Side-chain edits in a nanobody modelled against a Nocardia TrmB family regulator

This site on a TrmB family transcriptional regulator from Nocardia mixes nonpolar leucine and alanine side chains with arginines and exposed backbone. A binder has to cover the nonpolar surface without burying polar groups that lack a partner. The structures and binding outcomes described here were all computed, not measured.

Target sequence: MAFAEPEAKVLGALSTLDPSQALTARQLCRAIRLPENSIHRVLLRFSRTGLAMSTLQGPARWRCTDCGRLAITRPVYSDYVRTRP

Starting nanobody: DVQLVESGGGLVQPGGSLRLSCAASGRSVSSYDMGWFRQAPGKAREFVVAINSDDILVDAVSLEGRFTISRDNAKNTVYLQINSLRPEDTAVYYCASSERSVEIPRMRRSDVDYWGQGTLVTVSS

Numbering runs sequentially along each chain and follows no antibody scheme. Residues belong to the nanobody unless identified as the target's, and each round began from the best design so far.

Round 1 introduced V58F in CDR2, a large predicted loss. Valine had rested against target L17 and Q21, whereas the variant could not be placed reliably on the target. The aromatic ring was probably too bulky for that space.

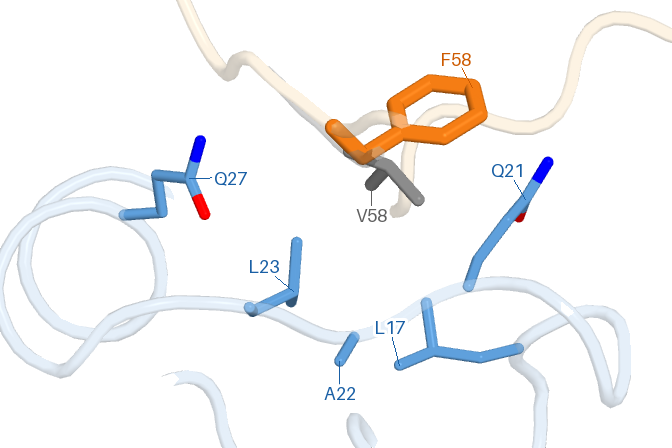
V58F near target L17, Q21 and L23, with the old side chain gray, the new one orange and target residues blue. Here and below, any dashes link polar atoms that lie close in one sampled model; some don't hold up in repeat predictions, and the text doesn't count them.

In round 2, the CDR2 pair D55E/I56Q was predicted to impair binding severely. The D55 backbone had hydrogen-bonded to target R30, and I56 had lain against target R30 and A31. No dependable complex emerged. A polar amide may suit that contact poorly, although the edits were not separated.

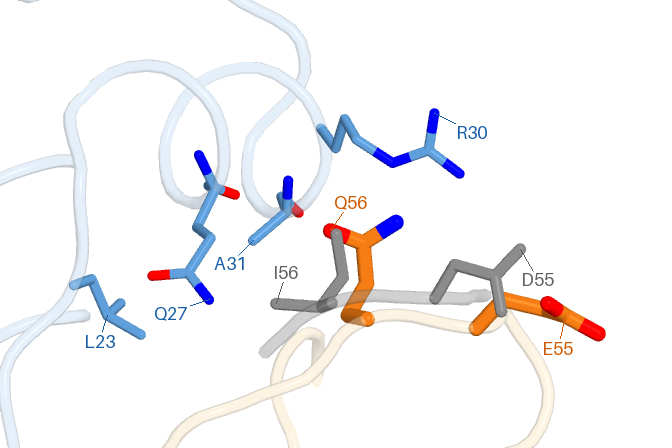
D55E/I56Q near target Q27, R30 and A31.

L57I, in CDR2, left predicted affinity about level in round 3 and was not kept. Isoleucine preserved the backbone hydrogen bond to target Q27 but lost leucine's packing against it, suggesting that this packing contributed little.

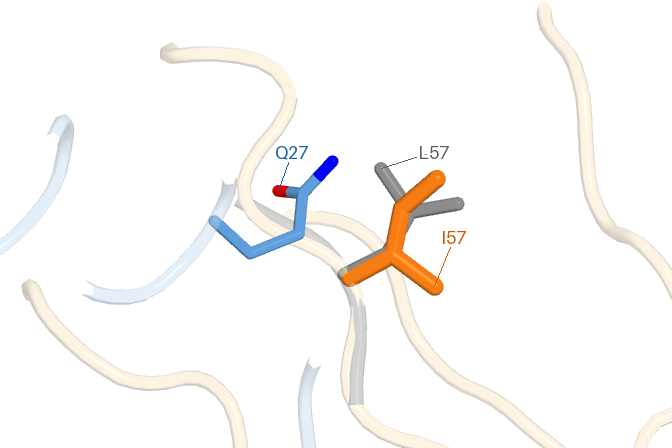
L57I beside target Q27.

With D59E/R106Y in round 4, predicted affinity fell sharply. In CDR2, D59 had paired its backbone with target A22 and formed a salt bridge with target R61. In CDR3, R106 had touched target L17 and hydrogen-bonded to target T16 and Q21. The variant had no reliable binding geometry, and either the longer acid or the aromatic replacement could have been responsible.

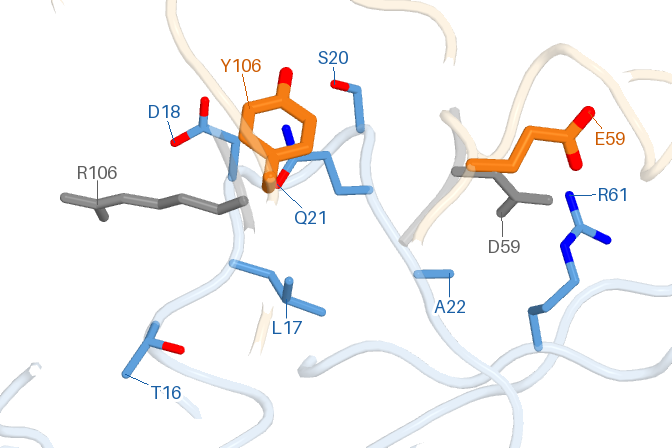
D59E/R106Y laid onto the earlier design's pose, near target T16, L17, Q21, A22 and R61.

Round 5 tested I56T alone in CDR2, and the design ranked far lower. No credible complex formed. Threonine is branched like isoleucine but smaller and polar, so the contact with target R30 and A31 appeared to need hydrophobic bulk, consistent with round 2.

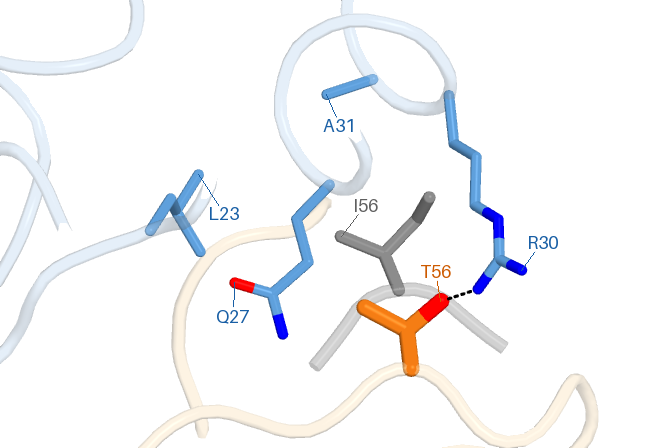
I56T near target R30 and A31.

Round 6 combined L57R/V58P in CDR2 and gave a large predicted loss. The original residues had met target Q27, L17 and Q21, but the variant's placement was uncertain. Proline may have distorted the backbone, or arginine may have been repelled by nearby target arginines.

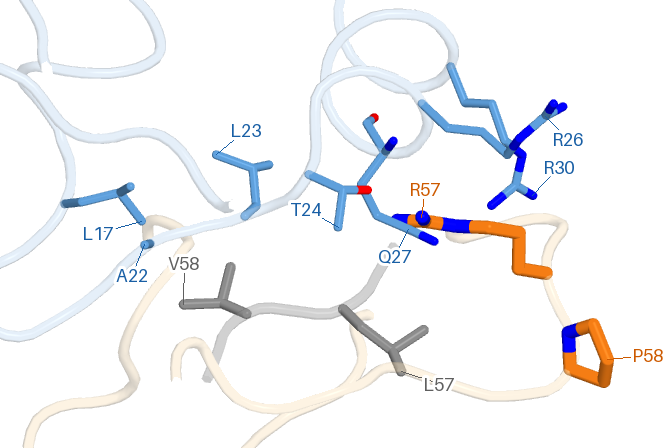
L57R/V58P laid onto the earlier design's pose, near target L17, R26, Q27 and R30.

The CDR3 edits of round 7, V102E/M107L, were predicted to improve binding and were carried forward. V102 had only grazed target T83 and R84, while glutamate lay against that arginine and formed a salt bridge. L107 gave up methionine's faint contact with target Q21. Charge pairing was a plausible explanation, though neither edit was tested alone.

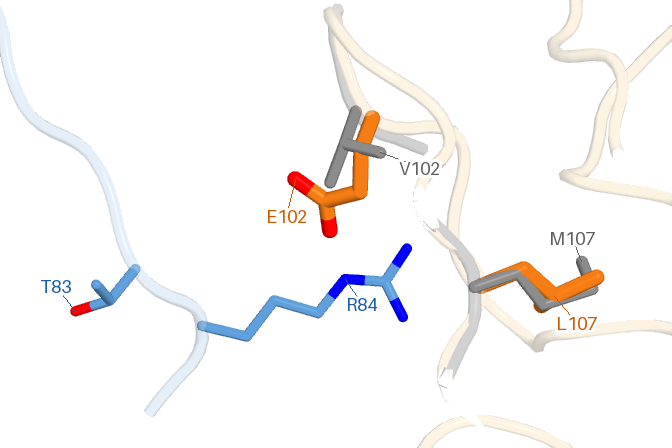
V102E/M107L with target T83 and R84.

In round 8, D54N in CDR2 made little difference to predicted binding and was set aside. Both residues hydrogen-bonded to target R30 through their backbone, which may explain why the charge was dispensable.

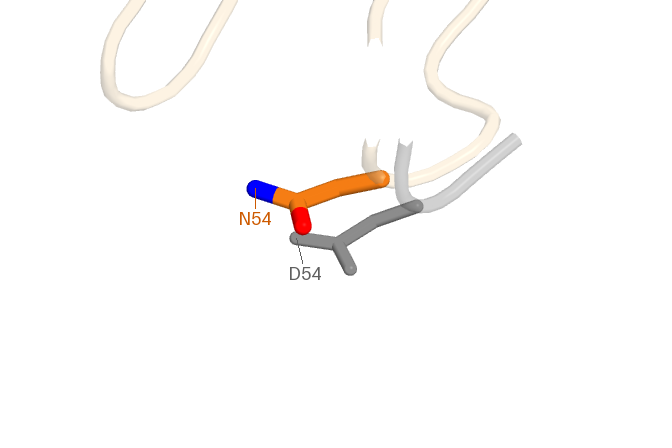
D54N, with no target residue close enough to be drawn.

R100F, the CDR3 edit of round 9, ranked about the same and was not retained. It removed a positive charge near target R84, but phenylalanine found no lasting contact. R106 and R108 now lay near that same target arginine, perhaps offsetting any relief from repulsion.

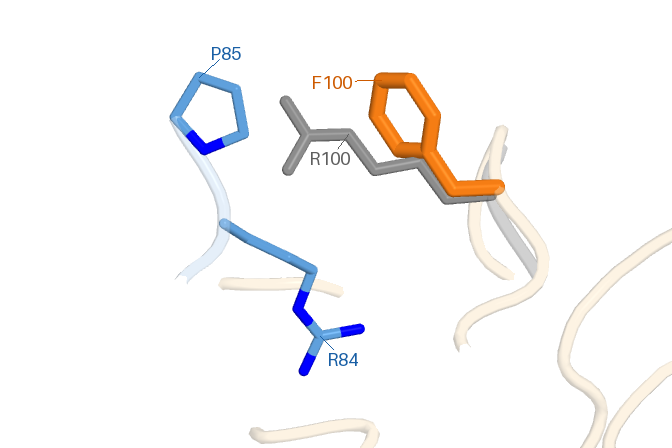
R100F near target R84 and P85.

Round 10 reversed a CDR3 charge with E103R, a predicted gain that was adopted. Glutamate had merely brushed target A31, whereas arginine hydrogen-bonded to the backbone of target Y80 and R82. Its long side chain can donate to carbonyl oxygens, which a carboxylate cannot. E102 also paired its backbone with target T83, and I104 gained contact with target L23 and A31. Together these apparently outweighed losses that included the salt bridge from E102 to target R84.

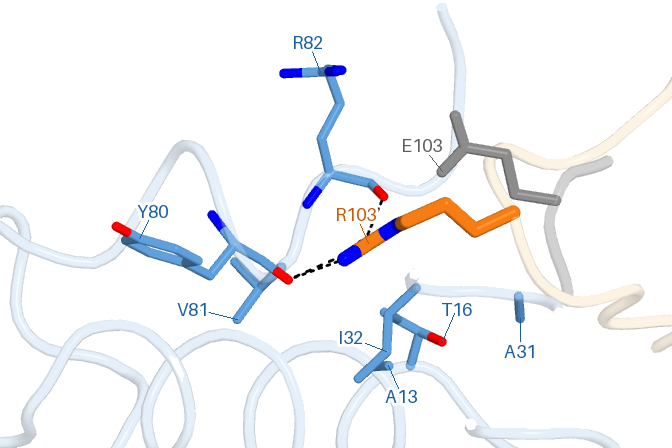
E103R near target A31, Y80 and R82.

Predicted affinity hardly moved with R108G in round 11, and the edit was dropped. This CDR3 arginine had been in marginal contact with target D18, and glycine made no persistent contact, suggesting a peripheral position.

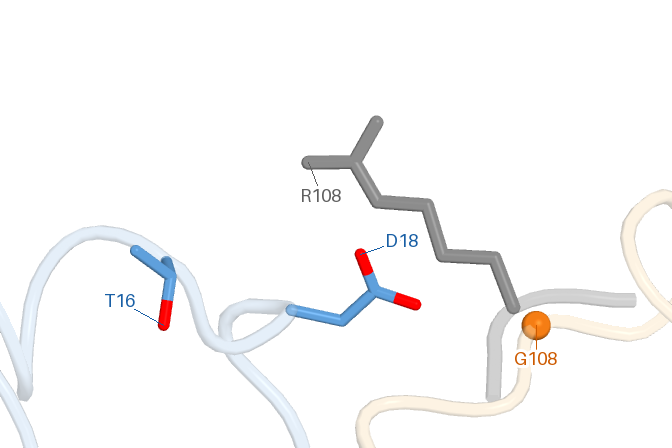
R108G near target T16 and D18.

In round 12, L57T in CDR2 was predicted to bind more tightly and became the best design so far. Threonine kept the backbone hydrogen bond to target Q27 and replaced leucine's packing with a further hydrogen bond to it. Because the similarly branched isoleucine had been neutral, the hydroxyl was the likely advantage. Nearby, D55 gained a salt bridge with target R30, while the D54 and D55 backbones lost their bonds to that residue.

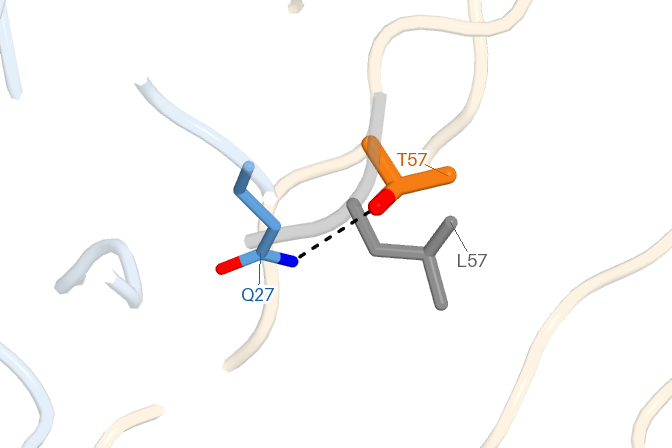
L57T beside target Q27.

Round 13 brought R103K/I104Y into CDR3, and predicted affinity fell steeply. R103 had lain along target R82, R84 and P85 and paired its backbone with target T83, while I104 had touched target A13. The variant could not be positioned with confidence. Lysine offers fewer hydrogen-bond donors and tyrosine needs more room, but their effects could not be distinguished.

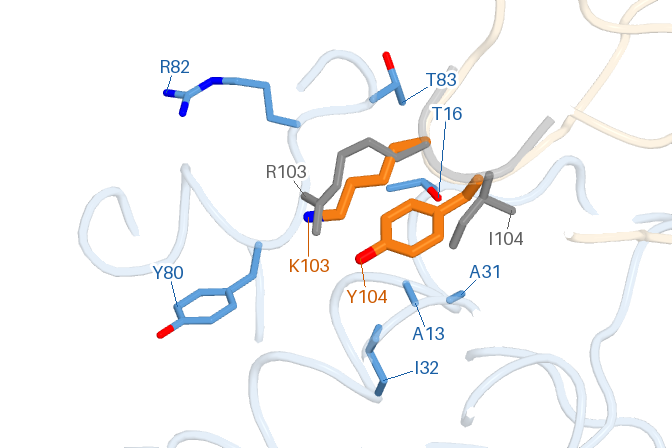
R103K/I104Y near target A13, Y80, R82 and T83.

D59S in CDR2 was predicted to impair binding in round 14. Serine paired its backbone with target A22 and hydrogen-bonded to target R61, but the salt bridge to that arginine was gone. A neutral hydroxyl seemed an inadequate substitute for the carboxylate.

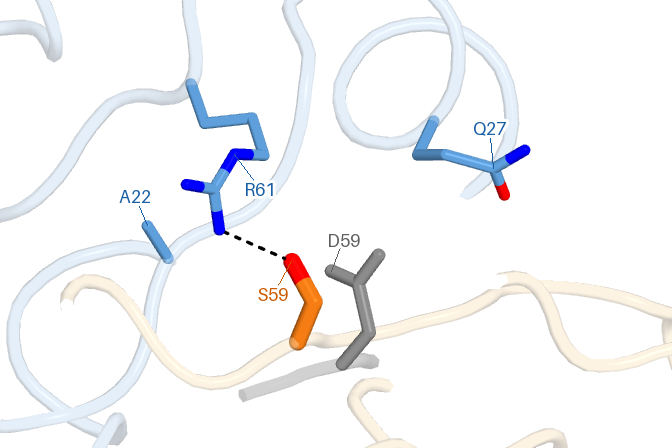
D59S near target A22 and R61.

Round 15 paired S28T in CDR1 with E102S in CDR3, and the design ranked far lower. Position 28 had no stable target contact before or after. E102 had rested on target T83, which serine scarcely reached, and R103 lost contact with target P85. This pointed toward position 102 without isolating it, and the contact changes did not readily explain so large a loss.

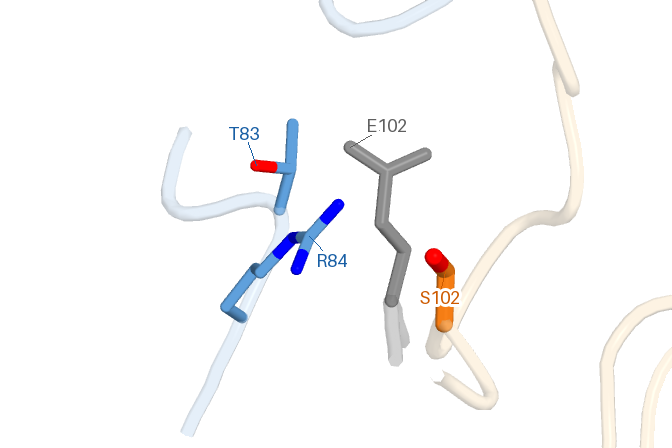
E102S near target T83 and R84.

In round 16, S101T/I104L in CDR3 gave a predicted gain and was kept. Position 101 stayed at the fringe of target R84 and P85. Where isoleucine had touched target A13, leucine also reached target L17 and L23, suggesting a better fit to this nonpolar patch, although the edits were not tested separately. T57 lost its additional hydrogen bond to target Q27, and at target R30 the D55 salt bridge gave way to the earlier backbone bonds, so neither lost contact appeared essential.

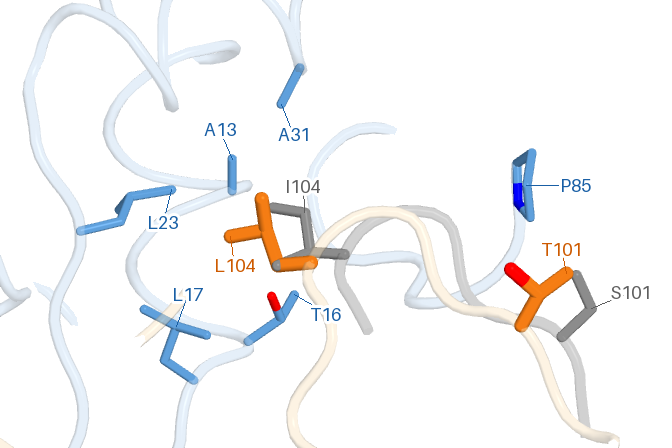
S101T/I104L near target A13, L17, L23 and P85.

The best design overall came from round 16 and carried L57T/S101T/V102E/E103R/I104L/M107L. It ranked far higher than the starting nanobody, and its interface was predicted with confidence.

Final nanobody: DVQLVESGGGLVQPGGSLRLSCAASGRSVSSYDMGWFRQAPGKAREFVVAINSDDITVDAVSLEGRFTISRDNAKNTVYLQINSLRPEDTAVYYCASSERTERLPRLRRSDVDYWGQGTLVTVSS

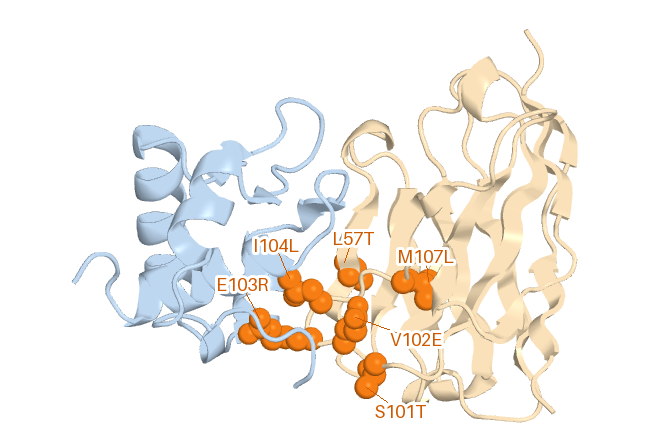
The whole final complex, with the target pale blue, the nanobody pale orange and side chains that differ from the start as orange spheres.

Overall, the predictions favored an interface carried by CDR2 and CDR3, supported by framework F47, V61 and E64. In CDR2, they favored hydrophobic I56 against target R30 and A31, small polar T57 beside target Q27, compact V58 against target L17 and L23, and acidic D59 opposite target R61. In CDR3, the preferred combination was glutamate at 102 beside target T83, arginine at 103 reaching the backbone of target Y80 and R82, and aliphatic leucine at 104 over target A13, L17 and L23. R106 remained against target L17 and Q21, while positions 54, 100 and 108 tolerated the replacements tried.

The predictions argued against aromatic bulk at 58, a smaller polar residue at 56 and loss of the charge at 59. Proline at 58, arginine at 57, glutamate at 55 or 59, serine at 102, lysine at 103 and tyrosine at 104 or 106 were disfavored only as parts of paired edits, so their individual costs remained uncertain.